The target was a DUF2892 domain-containing protein from an Elusimicrobiota bacterium, and the binder was a nanobody (VHH) modelled against a helical patch on its surface.

Target sequence: MLNRPATRIEDNTDQSINKRIREQAQERVARLATAPDEDVRRRMLELEYEWDVERAVEANMSLAVVATLLLGRFLDRRFYALTGVVGGFLLNHAARGWCPPLPALRRRGFRTAREIDEEHRALETALRSRSAAKDAAKQEEKKKRAAPDMAEREYIPYTD

Starting nanobody: QVQLVETGGGLVQPGGSLKLSCAASGSISDFFMMGWYRQAPGKQRELVATMLNSGGSGSEDSVKGRFTISRDNAKNTVYLQMNSLKPEDTAVYYCNAVDKYDRELIYWGQGTQVTVSS

This is the structural model for those sequences.
């Protein structure tokens, strides 16, 4: 059965590794949810520069292509066959989400863009929630100061 | 629109315990993030504890070890267990939740008063 395009890398990764990556991200978000805003924003910036696993695969396989071409030109023409093998693995990575460097990269913690974006968006949500709390407190204070005699009156509740 | 109702506040002696409840009108599995804030008189509303839908949780340093956030998905309720209460914990405690599908939607409860006094 063909893997779904969006999850093809996770589908070709050991589930224990996928779980570890997910749990570590969730733990970081939970810890940062109560941390100072500066720490949260710094982590969000770090996530923007994190290499996703597909970029890491592209870098590794591109170096292999260049290396095998140079070896084929200067050492032994049989290395051109290895260039073809590397190209075949790139096609398999595009189609099925697996290539030789993938297991090692995933074990080292390289994440998909989707996984990185989820942590980034979770941290954005945490910051937004804090800002909303400050705004709610300011609006309550503003109401008390602007109309002290109005605070003694009964208001008609808002409808949903 | 989801409604949140806090209960369990009251007057308690220093060193005592309270358990706050936040009942949601909808399924709490539809929230991305849930949490408890508090606002003391004359102070800003500050985060006390939070819980992600995924199960991760955290608490502010001043209450760490004393307050525990938990949930019961079957009852659609989020709890804040407050132990070893101090007079500085006196505040109005608010429950909040962030919608899972539209993270711009933030729901607030009406608040429950907690007073710690001898």
């Amino acid at each position: 059965m063909l893997n779904r395009p969006a999850t093809r890398i996770e589908d070709n990764t050991d589930q224990s590794i996928n779980k570890r990556i997910r749990e570590q991200a969730q733990e970081r978000v939970a810890r940062l949810a109560t941390a100072p805003d500066e720490d949260v924003r710094r982590r969000m910036l770090e996530l923007e520069y994190e290499w996703d696993v597909e970029r890491a695969v592209e870098a590794n396989m591109s170096l292999a292509v260049v290396a095998t071409l140079l070896l084929g030109r200067f050492l032994d023409r049989r290395f051109y066959a290895l260039t073809g093998v590397v190209g075949g693995f790139l096609l398999n990575h595009a189609a099925r989400g697996w290539c030789p460097p993938l297991p090692a990269l995933r074990r080292r913690g390289f994440r998909t863009a989707r996984e990185i974006d989820e942590e980034h968006r979770a941290l954005e949500t945490a910051l937004r929630s804090r800002s909303a709390a400050k705004d709610a407190a300011k609006q309550e204070e503003k109401k008390k100061r602007a109309a002290p005699d109005m605070a003694e009156r009964e208001y008609i509740p808002y409808t949903d | 629109q989801v409604q949140l109702v806090e209960t369990g506040g009251g007057l308690v002696q220093p060193g005592g315990s309270l358990k706050l409840s936040c009942a949601a009108s909808g399924s709490i599995s539809d929230f991305f993030m849930m949490g408890w804030y508090r606002q003391a008189p004359g102070k800003q509303r500050e985060l006390v504890a939070t819980m992600l839908n995924s199960g991760g949780s955290g608490s502010e340093d001043s209450v760490k070890g004393r307050f525990t956030i938990s949930r019961d998905n079957a009852k659609n309720t989020v709890y804040l267990q407050m132990n070893s209460l101090k007079p500085e914990d006196t505040a109005v405690y608010y429950c909040n939740a962030v919608d899972k599908y539209d993270r711009e939607l933030i729901y607030w409860g009406q608040g429950t008063q907690v007073t710690v006094s001898s």

Numbering ran sequentially along each chain, without an antibody scheme. The site joined two helical stretches of the target, R22 to T34 and E118 to E140, where alanines such as A30, A122, A126 and A133 lay among longer polar and charged side chains. The starting nanobody met the first stretch with CDR2 and the second with CDR1 and CDR3, while framework residues touched both.

All structures and all shifts in binding were computational predictions, and none was checked by experiment. Each variant was built on and compared with the template, the best design up to that point.

The substitution R103→Q, in CDR3, was predicted to bind more weakly. Binder R103 had formed a salt bridge with target E118 and lain against T125, despite the like charge of R121 nearby. Glutamine is shorter and neutral, so losing the bridge was a plausible cause, but the variant could not be placed reliably.

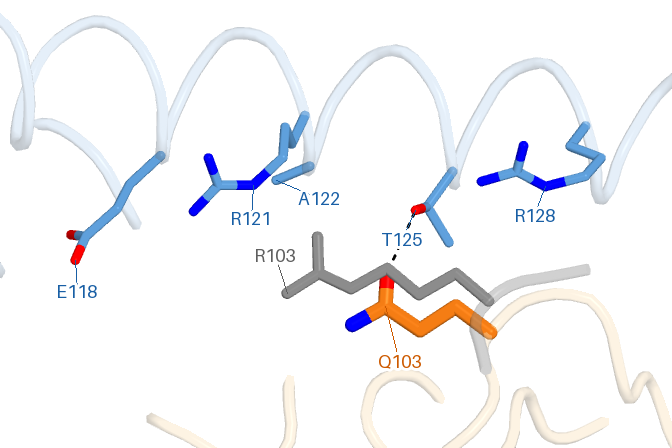
R103→Q, with the old side chain in gray, the new one in orange, and target residues including E118, R121 and T125 in blue. Only one of the repeated predictions is pictured each time, with dashes for its possible hydrogen bonds; the discussion ignores those that don't recur across predictions.

R103→N with E104→D underperformed in silico. The two original residues had paired with target E118 and R128, respectively. No dependable pose emerged, but asparagine removed one charge and aspartate shortened the reach of the other, and either could have mattered.

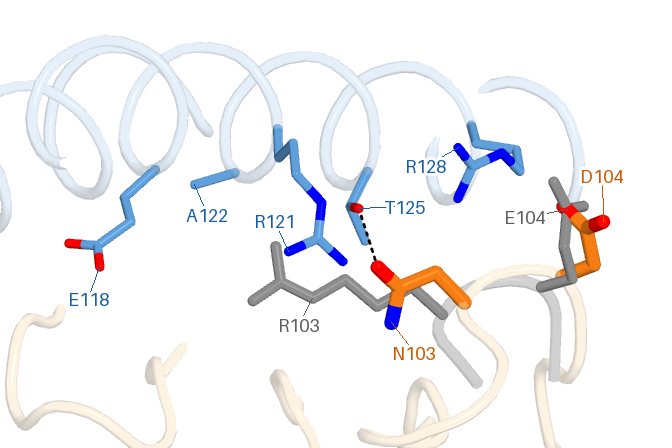
R103→N and E104→D beside target E118, T125 and R128.

N53→D, in CDR2, was predicted to stabilize the complex, and this variant became the template. The substitution added a negative charge with little change in shape. Neither residue held a consistent contact with the target, so the contacts did not explain the gain.

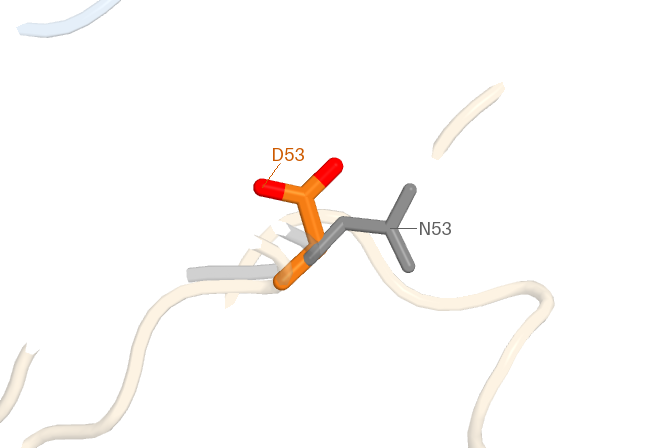
N53→D, with no target residue close enough to be drawn.

The variant combining F32→W and S54→N was far inferior by the score. In the template, F32 of CDR1 rested on target A122 and T125, and S54 of CDR2 on Q26. Both replacements were larger, but without a trustworthy pose the loss could not be assigned to either.

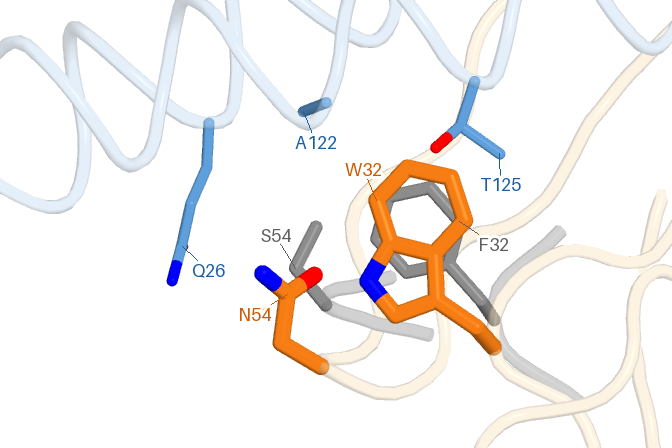
F32→W and S54→N with target Q26, A122 and T125.

T50→F was predicted to destabilize the complex severely. The small threonine in CDR2 had sat against target A33. A phenyl ring may not have fitted so close to the helix, although the variant's placement was too uncertain to show this.

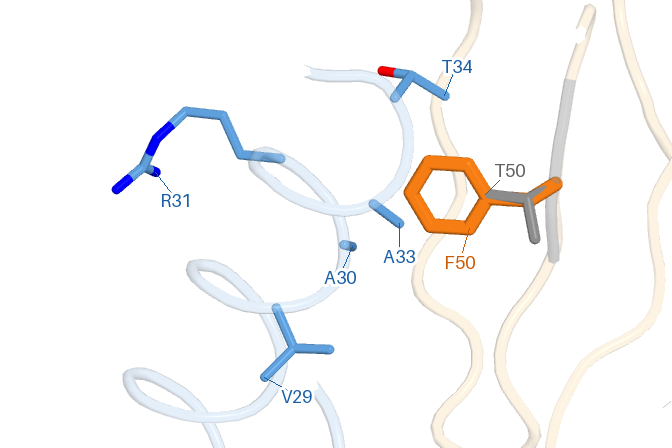
T50→F laid onto the template's pose, near target A30, A33 and T34.

F32→Y was predicted to bind more weakly. Tyrosine kept the contacts with target A122 and T125. Elsewhere, binder L47 reached target A33, and binder L52 and S54 gained packing and a hydrogen bond, respectively, with target Q26. Binder Y37 and N96, however, lost their hydrogen bonds to target S129. The added hydroxyl may have shifted how the nanobody sat.

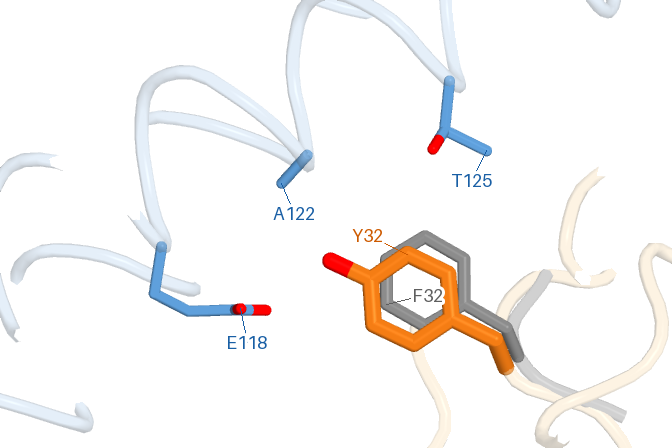
F32→Y beside target E118, A122 and T125.

S59→T was level with the template by the score and was not kept. Both residues hydrogen-bonded to target T34 through the backbone, which probably made the extra methyl group unimportant. A new contact between binder Q39 and target A137 brought no evident benefit.

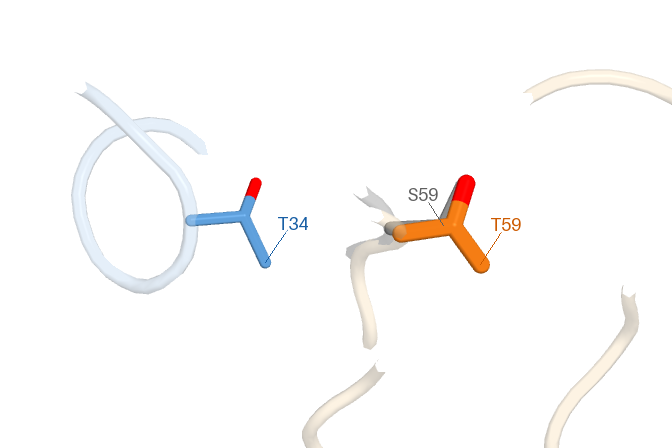
S59→T beside target T34.

R103→Y underperformed badly in silico. In this template, the arginine lay against target T125 without a steady salt bridge, and the tyrosine variant had no reliable pose. A flexible cation may have suited this charged neighbourhood better than a rigid, neutral ring.

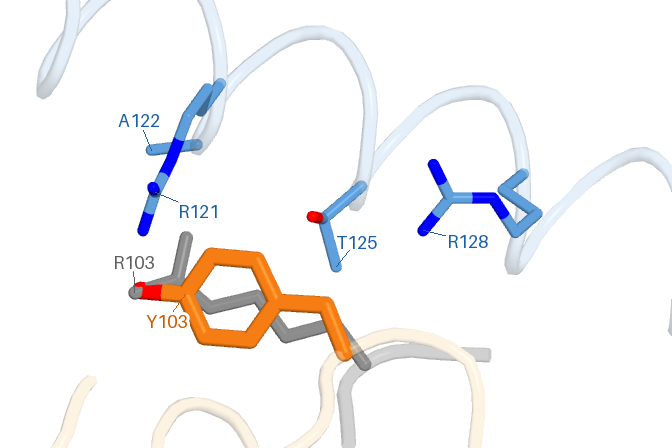
R103→Y near target R121, T125 and R128.

Together, G58→P and R103→W were predicted to bind far more weakly. Binder G58 had only grazed target A30 and T34, while R103 had leaned on T125. Proline restricts the backbone, and tryptophan replaced a charge with bulk. With no credible pose, their effects could not be separated.

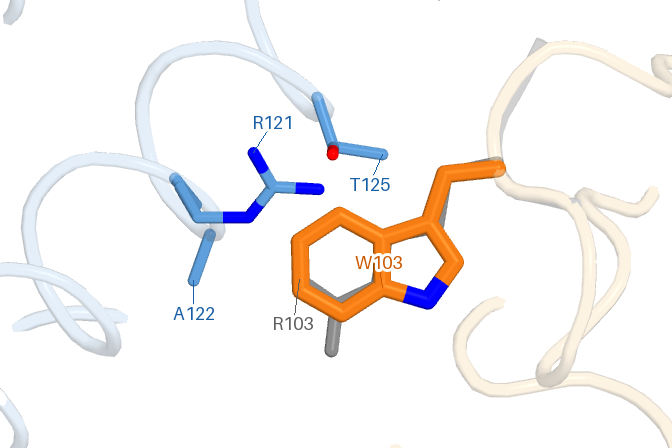
R103→W laid onto the template's pose, near target R121, A122 and T125.

F32→R was far inferior by the score. Phenylalanine had covered target A122 and T125, whose methyl groups offer a small nonpolar surface. The variant's position was unresolved, but burying a charge there would probably have been costly.

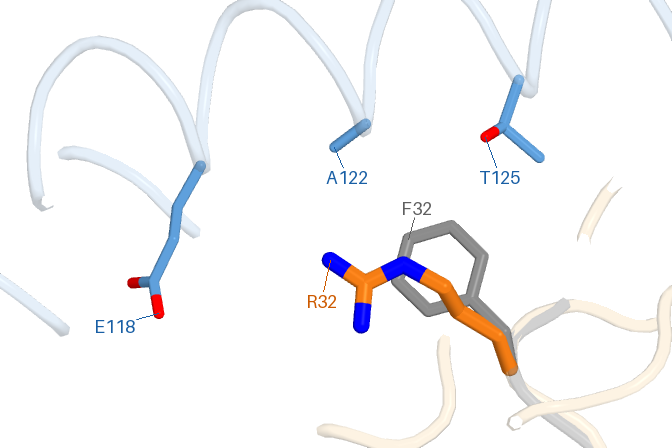
F32→R laid onto the template's pose, near target E118, A122 and T125.

S54→L with G58→A was predicted to bind more tightly, and both joined D53 in the template. Where serine had touched only target Q26, L54 lay against R22 and Q26 and made a backbone hydrogen bond to Q26. A58 turned glycine's glancing contacts into packing against target A30 and R31. Binder Q39, L47 and T50 also gained contacts with target A137, A33 and A30, respectively, while the hydrogen bonds from Y37 and N96 to target S129 and from S59 to target T34 were lost. Broader nonpolar contact seemed to outweigh those losses, though neither substitution was tested alone.

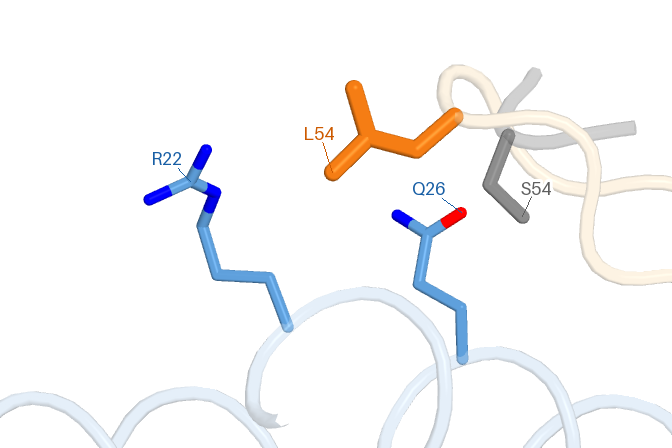
S54→L beside target R22 and Q26.

F32→L with S59→T was predicted to destabilize the complex. Leucine kept target T125 but lost A122, and neighbouring binder M33 lost target A126. Position 59 merely brushed target T34 either way. Since S59→T alone had been neutral on the previous template, removal of the ring was the likelier cause.

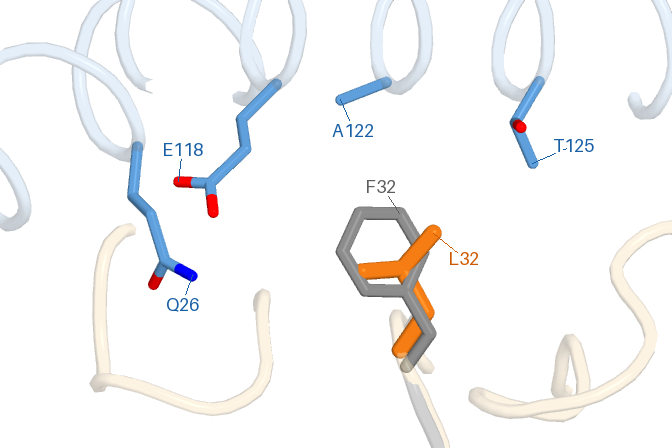
F32→L with target Q26, E118, A122 and T125.

The pair D53→L and I106→V underperformed in silico. In the current template, D53 hydrogen-bonded to target Q26, which leucine scarcely reached. The shorter valine lost isoleucine's contact with target R128, and binder Q39 left target A137. Either substitution could have contributed.

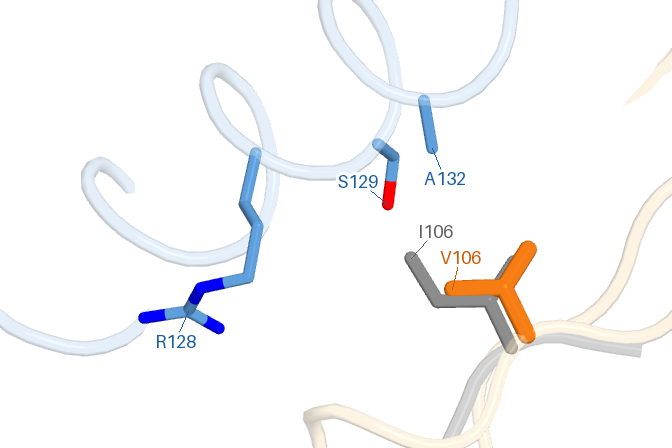
I106→V near target R128, S129 and A132.

I106→L was predicted to bind about as tightly as the template and was not carried forward. Leucine traded packing against target R128 for light contact with S129 and A132, while binder Q44 gained target K134. These changes may have offset one another.

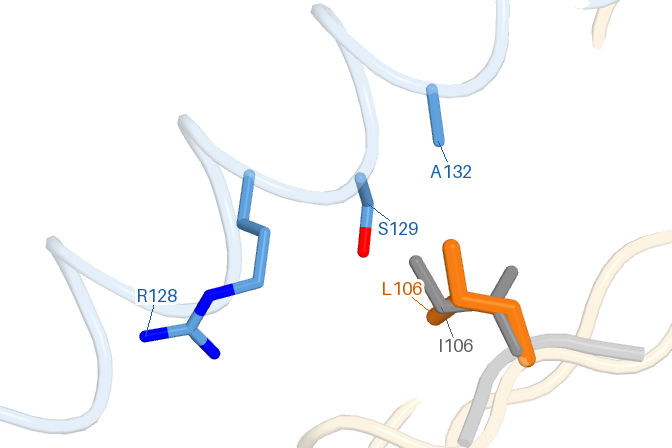
I106→L near target R128, S129 and A132.

L52→D was predicted to destabilize the complex greatly. The leucine had nestled against target Q26, V29 and A30. No convincing pose was found with aspartate, whose carboxylate would presumably have had to shed water against a largely nonpolar patch.

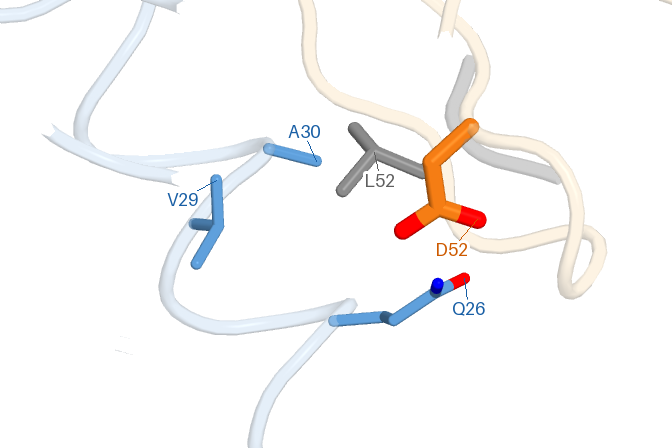
L52→D laid onto the template's pose, near target Q26, V29 and A30.

S57→T performed about the same in silico, leaving the template unchanged. Both side chains only skimmed target A30, suggesting a peripheral position where one more methyl group mattered little.

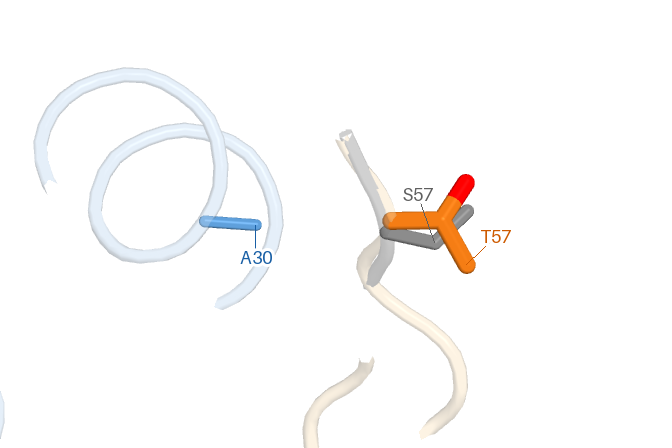
S57→T beside target A30.

L54→F with E104→Y was far inferior by the score. L54 had engaged target R22 and Q26, whereas E104 by now made only marginal contact with target R128. The variant could not be positioned with confidence, and either new ring, or the lost negative charge, might have been responsible.

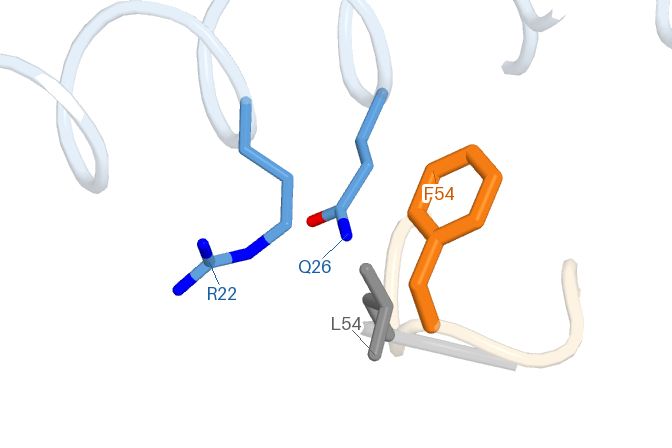
L54→F beside target R22 and Q26.

R103→Y with I106→E was predicted to bind much more weakly. Tyrosine stayed against target T125 and added a backbone hydrogen bond to R128, but the salt bridge to E118, present in this template, was gone. Glutamate exchanged isoleucine's packing against target R128 for contact and a hydrogen bond with S129. The new bonds apparently did not compensate. R103→Y had already fared badly alone on an earlier template, so the share due to I106→E remained unclear.

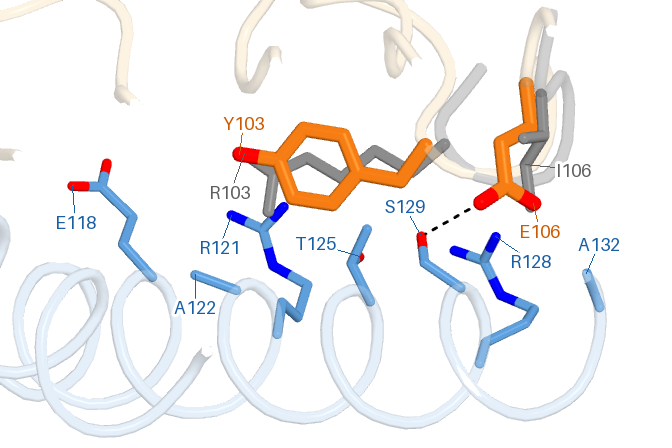
R103→Y and I106→E with target E118, T125, R128 and S129.

The best design overall carried N53→D, S54→L and G58→A, all in CDR2. It was far superior to the starting nanobody by the score, and its interface was predicted with moderate confidence.

Final sequence: QVQLVETGGGLVQPGGSLKLSCAASGSISDFFMMGWYRQAPGKQRELVATMLDLGGSASEDSVKGRFTISRDNAKNTVYLQMNSLKPEDTAVYYCNAVDKYDRELIYWGQGTQVTVSS

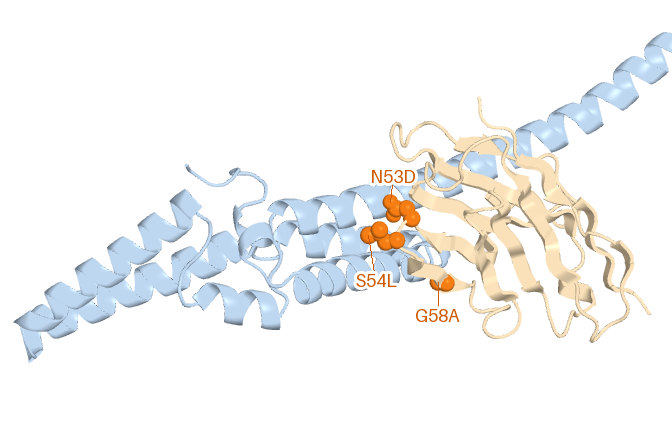
The final complex, with the target in pale blue, the binder in pale orange and the side chains that differ from the start as orange spheres.

Against the target's first helical stretch, the predictions favored aliphatic side chains of modest size: binder L52 on Q26, V29 and A30, and, as a pair, L54 on R22 and Q26 with A58 on A30 and R31. They also favored a small residue at binder position 50 and aspartate at 53, which ultimately hydrogen-bonded to target Q26. Against the second stretch, they favored phenylalanine at 32 over target A122 and T125, and arginine at 103 within reach of E118. Every variant that altered either fell behind. Isoleucine or leucine served at 106. Binder M33 and V98 and framework Y37, Q39, R45, L47 and W108 completed the modelled interface but were never varied.

The predictions disfavored aspartate at 52, arginine at 32, a bulky ring at 50 and neutral replacements at 103, especially aromatic ones. Swapping serine for threonine at 57 or 59 made little difference.